The target was a BTB domain-containing protein from Denticeps clupeoides.

Target sequence: MFLQDTKEQQTNRVEIKEMEPDVLKEILTYIYSGKAPNIRQMAAKLLAAADMYLLDRLKSMCEDTLCSSLTVDNAAETLILGDLHQAQHTKNDAVTFINVNAEEVTKTDGWTTLTDDHPHLITDLYQSLVSAVEPPAKRQRRF

Starting binder: PPPPGMLALPQLLRAIDRMPARTRRHMIRRNPGMSGRDRRRMVRFLRRLRRILHAMARELVAANA

Folding the sequences together gives this model.
């Protein structure tokens, strides 16, 4: 998607393809019917589009799909996606999944991308881990 | 008449027409340093997107008629 929320200047004359026709069709189907029948095939791309167009319910539907589909192989990429599109539920679930499965996730190609290109997310993973090991009495003080 | 639970074509086109203003505000908010030239490029993109979505919406509604 060439109109991502990036800092890079684009000349807007690039031959970069516009949003994929299948994703645009799914968005229209959602607006038309309130349903997104092909969401499982395109949840990541549809999340990006739903965030861009402020389709909050569609965005939540994409997050539910992504979170239910978390695996060792996709968890790091899913965290990056959730951060990029301000999808907090996706981000939170991916953080938890990665920390629970850290031995396996840290060996994936997605982890290499995370550490190389999105190192700020390592801080989020660490903070979540630190909070999870707090003494139970300290956590209960939040009441 | 449109199928139950679905928008009539005029309502669908109106929903599509509201998207550019919302999208423009969102992108400006997330990119506060966006230049005037980049804003104009964004507006041109959103106008083209609107035209594409209108054409696709007519096809979608016709296919379900």

All structures and binding outcomes here were computed, and none was tested by experiment.

## Step 1: Position 7

The first mutation put alanine in place of the binder's Leu7, a loop residue that lay against target Ile31 and shared a backbone hydrogen bond with target Tyr32. According to the model, this likely diminished binding greatly. No reliable pose emerged. Alanine can make the same backbone bond, so the missing hydrophobic bulk probably mattered.

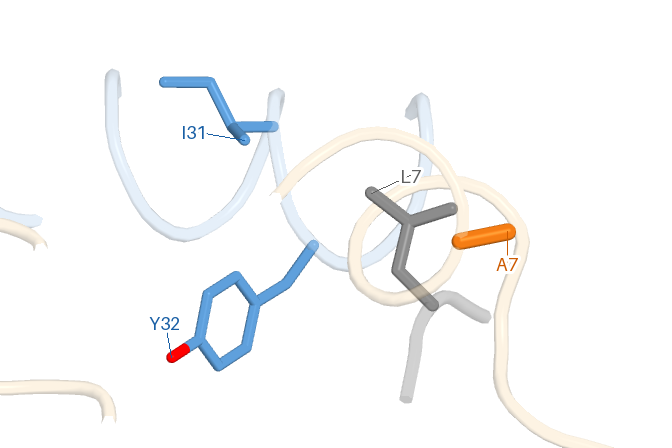
Alanine in place of Leu7 near target Ile31 and Tyr32, with the old side chain gray, the new one orange and target residues blue. Dashes in these pictures mark polar contacts in a single prediction; the description keeps to bonds found in a majority of the models.

## Step 2: Position 56

Next came glutamate in place of Met56, which touched target Leu24 and Lys25 from the binder's second helix. Predicted binding trailed that of the parent sequence, the best design so far. Glutamate only grazed target Lys25 and Leu28, the pose shifted, and binder Phe45 met target Ile16. In this background, methionine's packing seemed useful.

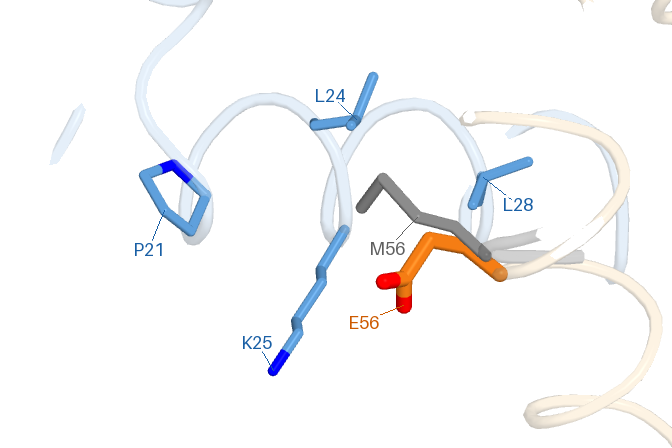
Glutamate in place of Met56, near target Leu24, Lys25 and Leu28.

## Step 3: Positions 22 and 31

This step put proline in place of Arg22, which touched target Leu54 and hydrogen-bonded to its backbone, and arginine in place of Asn31, a loop residue without lasting contact. In the model, the pair made the binder far less sticky. Its placement became uncertain, perhaps because proline removed that bond and strained the first helix.

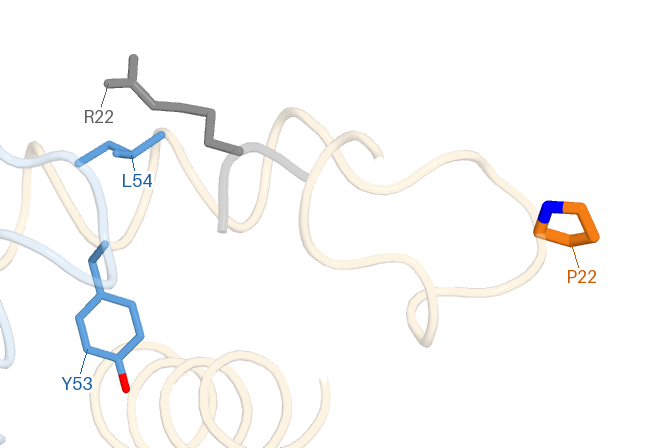
Proline in place of Arg22, overlaid on the parent pose near target Tyr53 and Leu54.

## Step 4: Positions 23 and 56

Tryptophan went in place of Thr23, which met target Met52 and Tyr53 from the first helix, and isoleucine in place of Met56, beside target Leu24 and Lys25. The swaps were predicted to leave a much weaker binder. No dependable pose resulted. Tryptophan may have been too bulky, though it was never tried alone.

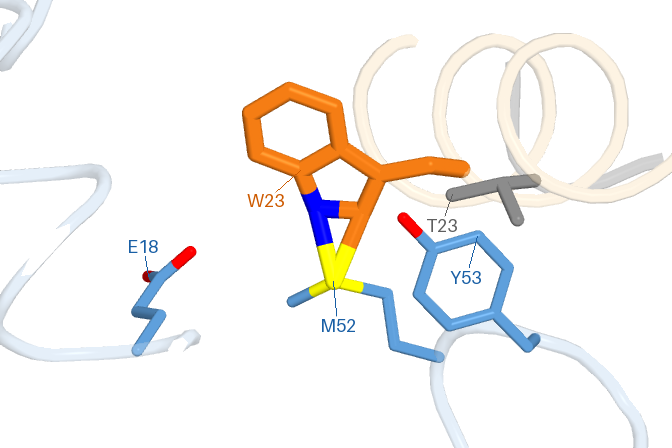
Tryptophan in place of Thr23, near target Met52 and Tyr53.

## Step 5: Positions 27 and 53

Valine in place of Met27, a first-helix residue without stable contact, accompanied tyrosine in place of Leu53, which touched target Leu24 from the second helix. The model suggested sharply diminished binding. It could not place the binder with confidence, possibly because tyrosine crowded a leucine-sized space.

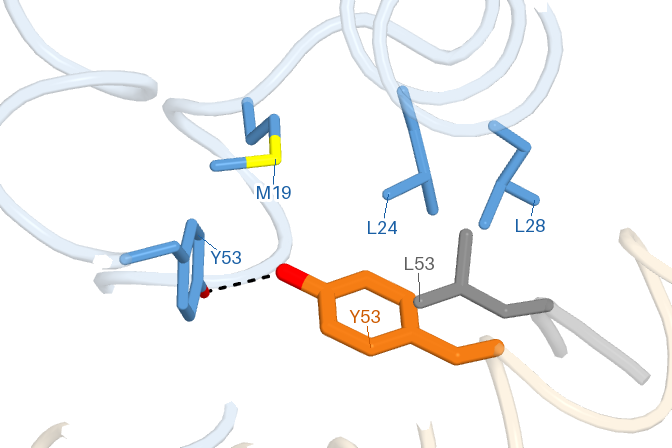
Tyrosine in place of Leu53, near target Leu24 and Leu28.

## Step 6: Position 56

Now isoleucine in place of Met56, the neighbor of target Leu24 and Lys25, came alone. Computed binding fell far behind that of the parent sequence. No convincing complex formed, so this mutation could by itself account for step 4. Hydrophobicity was apparently not enough, and isoleucine's branching near the backbone may have fitted this helical site poorly.

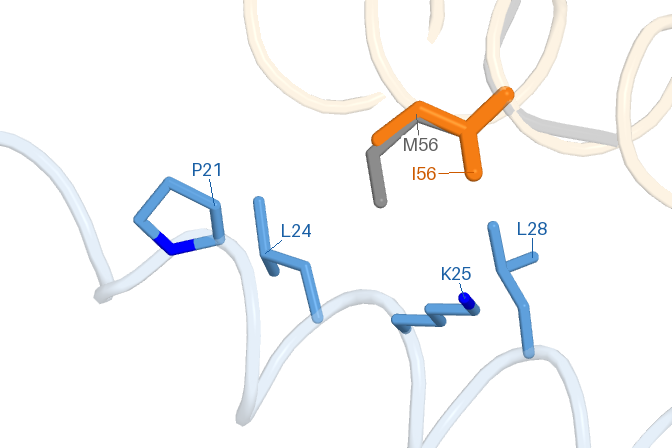
Isoleucine in place of Met56, overlaid on the parent pose near target Leu24 and Lys25.

## Step 7: Positions 48 and 57

The second helix received tyrosine in place of Arg48, which had no regular partner, and methionine in place of Ala57, which touched target Leu28. The modeled binder became much less sticky. Its pose was unresolved, and one guess is that position 57 had room only for a small side chain.

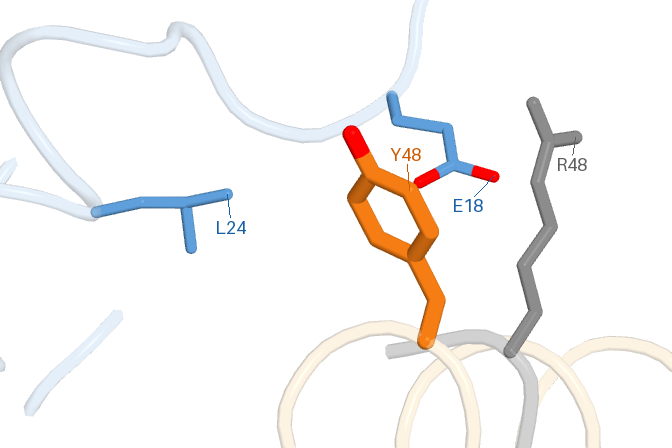
Tyrosine in place of Arg48, overlaid on the parent pose near target Glu18 and Leu24.

## Step 8: Positions 31 and 38

Arginine in place of Asn31 returned, with tyrosine in place of Asp38 in the second helix. Neither original residue consistently touched the target. The swaps were expected to leave a far weaker binder. No credible pose appeared, and the contacts offered no explanation, although step 3 had also included Arg31.

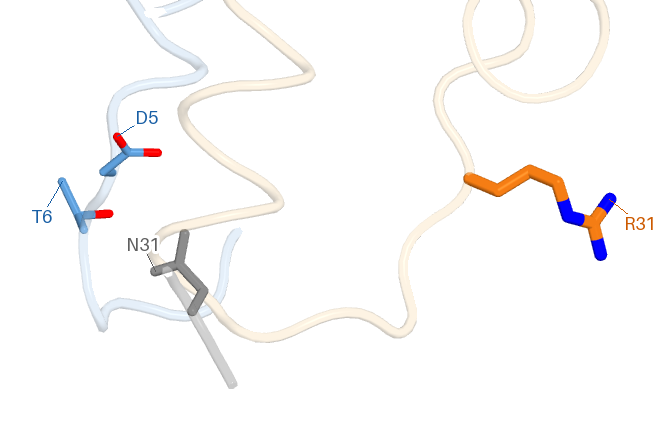
Arginine in place of Asn31, overlaid on the parent pose near target Asp5 and Thr6.

## Step 9: Positions 27 and 45

Here isoleucine went in place of Met27, which lacked a steady partner, and tyrosine in place of Phe45, which brushed target Glu18 from the second helix. By the model's account, the pair likely enhanced binding, and both entered the parent sequence.

The pose shifted, and Ile27 met target Met52. Tyr45 lay against target Ile16 and Glu18 and hydrogen-bonded to the backbone of target Met19. Tyrosine keeps the ring and adds a hydroxyl, which plausibly anchored it, but neither mutation was tested separately.

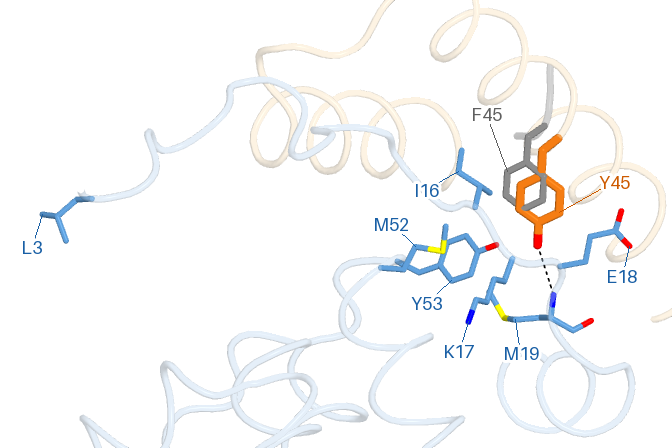
Tyrosine in place of Phe45, near target Ile16, Glu18 and Met19.

## Step 10: Positions 30 and 49

Tyrosine went in place of Arg30, a first-helix residue that formed a salt bridge with target Asp51, bonded to the backbone of target Leu84 and touched target Gln86. With it came isoleucine in place of Leu49, against target Leu24 and Tyr53. Predicted binding lagged far behind the parent sequence's. Without a trustworthy pose, lost polar bonds and altered second-helix packing both remained possible causes.

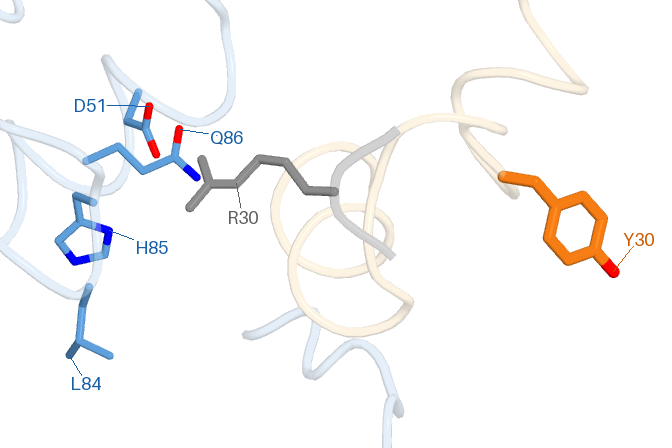
Tyrosine in place of Arg30, overlaid on the parent pose near target Asp51, Leu84 and Gln86.

## Step 11: Positions 3 and 56

Asparagine in place of Pro3, a loop residue grazing target Tyr32, came with glutamate in place of Met56, which now touched target Leu24, Lys25 and Leu28. In the model, the binder was about as sticky as before. Asn3 held no contact and Glu56 only skimmed those three residues, suggesting that methionine's packing had become dispensable.

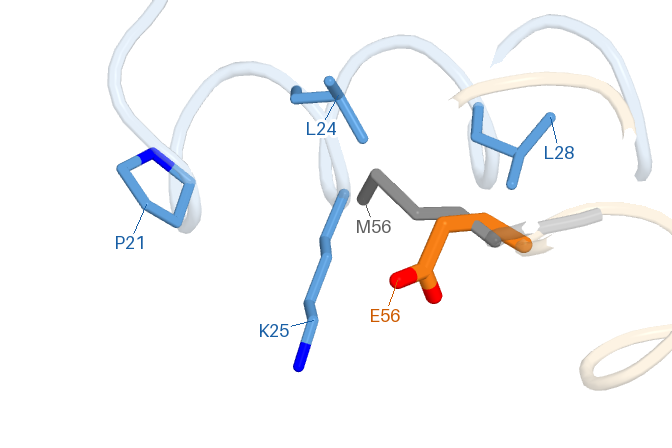
Glutamate in place of Met56, near target Leu24, Lys25 and Leu28.

## Step 12: Position 56

Glutamate in place of Met56 then came alone, at the same patch of target Leu24, Lys25 and Leu28. The swap was predicted to leave a stronger binder, and it was kept.

Glu56 made only glancing contact, but binder Ile52 now reached target Leu24. Recall that this mutation had hurt in step 2. Perhaps the pose adopted in step 9 let a neighbor take over the packing, although the contacts did not explain why step 11 showed no gain.

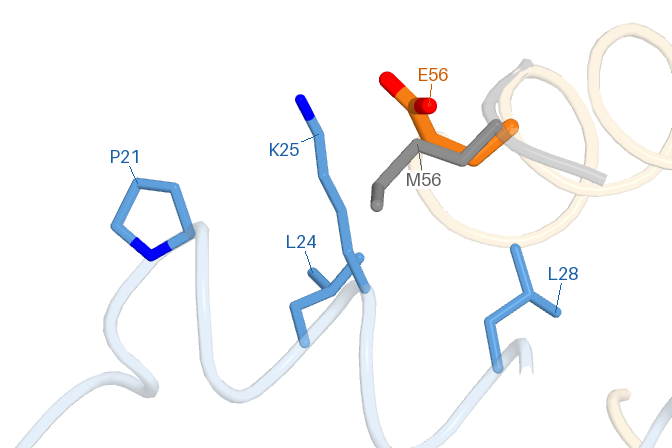
Glutamate in place of Met56, near target Pro21, Leu24, Lys25 and Leu28.

## Step 13: Positions 20 and 30

The first helix received isoleucine in place of Pro20, which had no lasting contact, and lysine in place of Arg30, which bonded to target Asp51 and Gln86. The model indicated that binding likely improved, and both were carried forward.

Neither new residue steadily touched the target. Binder Met19 gained target Leu55, while binder His26 lost target Met52. Removing proline may have steadied the helix, but the contacts did not settle the cause.

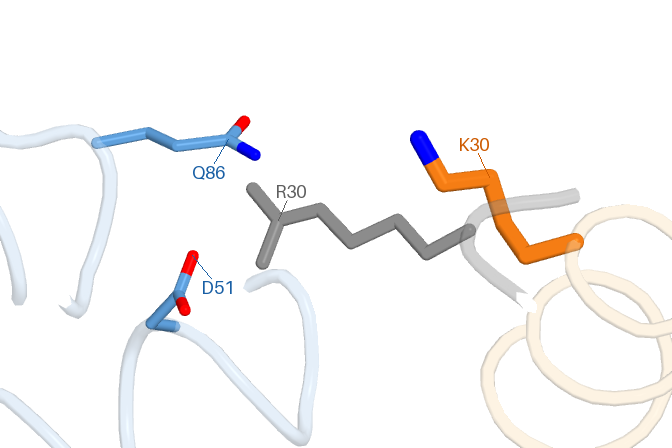
Lysine in place of Arg30, near target Asp51 and Gln86.

## Step 14: Positions 26 and 56

Arginine went in place of His26, against target Leu54, and lysine in place of Glu56, which skimmed target Leu24, Lys25 and Leu28. Computed binding resembled that of the parent sequence, which stayed. Arg26 kept the contact and bonded to the backbone of target Asp51, and Lys56 met target Leu24. However, binder Ile16 lost target Leu28 and binder Arg22 lost target Leu54, so gains and losses may have canceled.

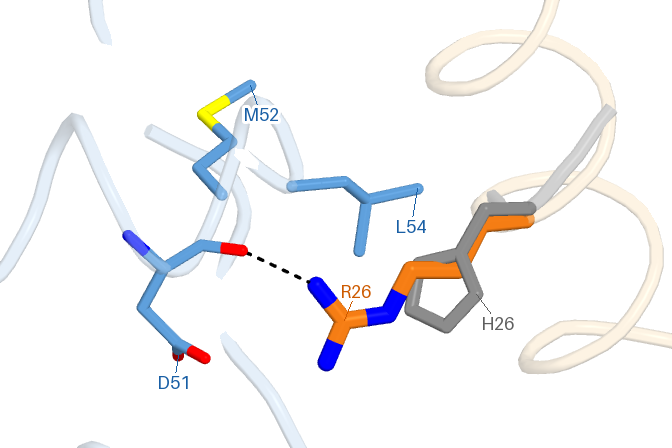
Arginine in place of His26, near target Asp51 and Leu54.

## Step 15: Positions 6 and 57

Glutamine in place of Met6, a loop residue on target Tyr32 and Ser33, accompanied tryptophan in place of Ala57, which grazed target Leu28. These made the modeled binder far less sticky. No clear pose survived. As in step 7, bulk at position 57 was a suspect, but it was never isolated.

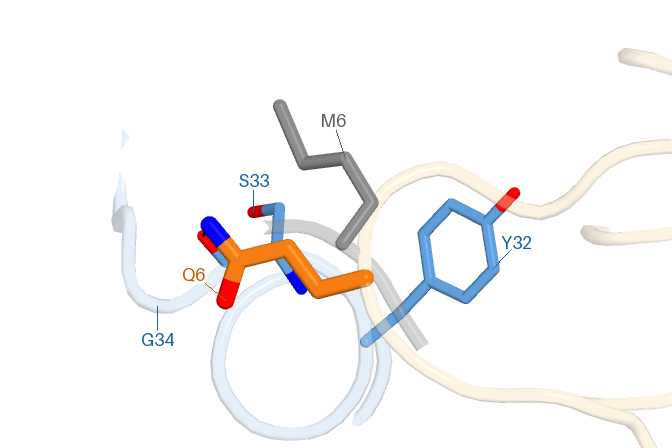
Glutamine in place of Met6, near target Tyr32 and Ser33.

## Step 16: Position 42

Glutamine went in place of Met42, which touched target Ile16 from the second helix. The swap was expected to leave about as good a binder, and it was not kept. Gln42 retained that contact and added a bond to the same residue's backbone. Binder Ile27 also reached target Ile16, and binder Lys30 and Asn31 engaged target Val14, but binder Asp38 lost its bond there. It looked like an even trade.

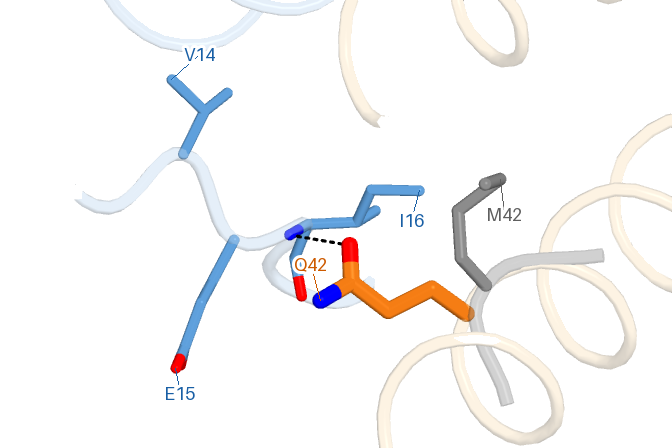
Glutamine in place of Met42, near target Val14 and Ile16.

## Step 17: Positions 6 and 23

Leucine went in place of both Met6, on target Tyr32 and Ser33, and Thr23, on target Tyr53. Going by the model, binding likely dropped steeply. Those contacts persisted, and Leu23 added target Met52, but binder Arg22, Asp38 and Tyr45 lost their bonds to the target backbone at Leu54, Val14 and Met19. A larger residue at position 23 may have wedged the surfaces apart.

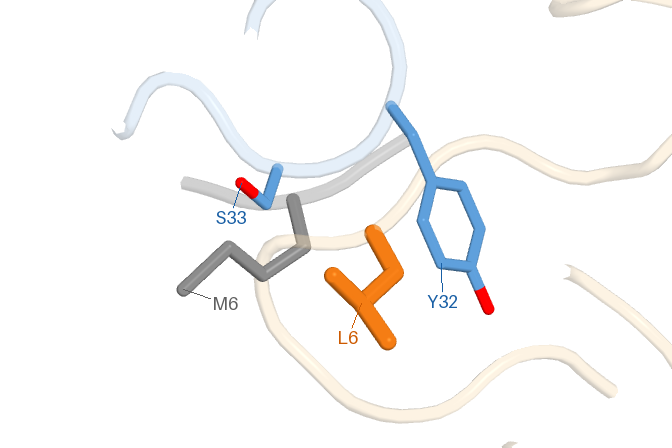
Leucine in place of Met6, near target Tyr32 and Ser33.

## Step 18: Positions 7 and 19

Phenylalanine went in place of Leu7, which held target Ile31 and Tyr32, and glutamine in place of binder Met19, which lay on target Ile31, Tyr53 and Leu55. Predicted binding fell far short of the parent sequence's. Phe7 touched target Tyr32 without the backbone bond, while Gln19 kept target Leu55 and bonded to the backbone of target Tyr53 and Leu54. Both lost target Ile31, and polar bonds apparently could not replace that hydrophobic cover.

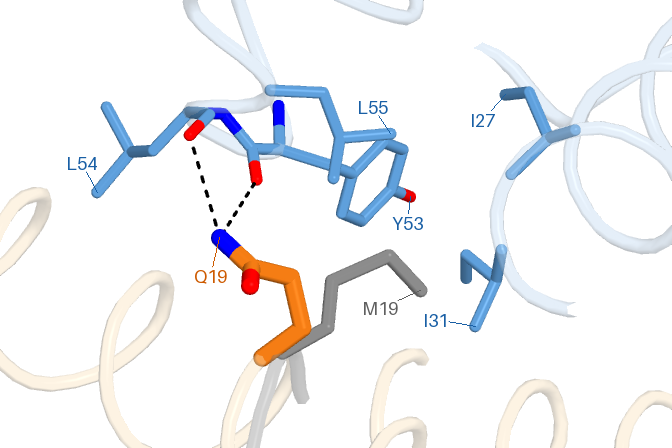
Glutamine in place of binder Met19, near target Ile31, Tyr53, Leu54 and Leu55.

## Step 19: Positions 6 and 12

Valine in place of Met6, on target Tyr32 and Ser33, came with isoleucine in place of Leu12, which touched target Leu28, Ile31 and Tyr32 from the first helix. Modeled stickiness was about unchanged, and neither was kept. Val6 preserved both contacts, while Ile12 retained only target Tyr32. Binder Met19 lost target Ile31 and binder Val61 lost target Tyr32. Why these losses cost so little was unclear.

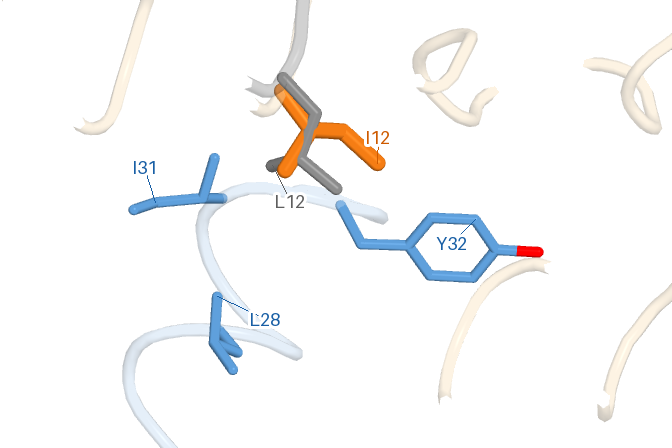
Isoleucine in place of Leu12, near target Leu28, Ile31 and Tyr32.

## What the predictions favored

The best design came from step 13, with predicted binding far better than at the start. It carried isoleucine in place of Pro20 and Met27, lysine in place of Arg30, tyrosine in place of Phe45 and glutamate in place of Met56.

Final binder: PPPPGMLALPQLLRAIDRMIARTRRHIIRKNPGMSGRDRRRMVRYLRRLRRILHAEARELVAANA

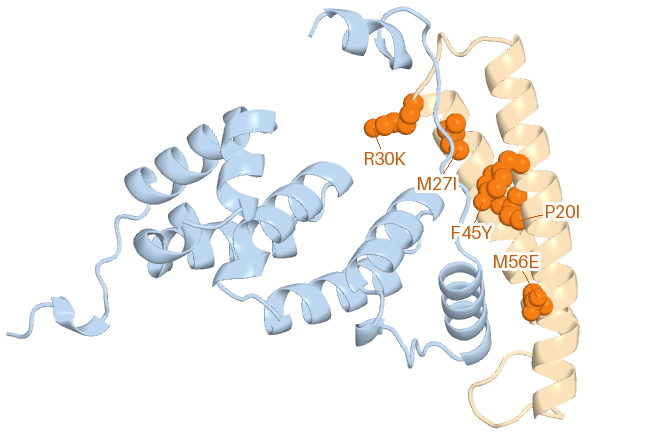
The final complex, with the target pale blue, the binder pale orange and the mutated side chains as orange spheres.

So what did this target want? The predictions favored closely fitted hydrophobic cover. Binder Leu7, Leu12, Ile16 and Met19 spanned target Leu28, Ile31, Tyr32 and Tyr53, while binder Leu49, Ile52, Leu53 and Leu60 lined the target helix from Leu24 to Tyr32. They also favored polar groups that reached the target's backbone: binder Arg22 to target Leu54, binder Asp38 to target Val14 and binder Tyr45 to target Met19. The salt bridge from position 30 was dispensable, and glutamate suited position 56 only once Ile27 and Tyr45 were present.

The clearest things to avoid were alanine at binder position 7 and isoleucine at 56. More tentatively, since these came paired with other mutations, the predictions disfavored bulk at 23, 53 and 57, a polar residue at 19, proline at 22 and arginine at 31.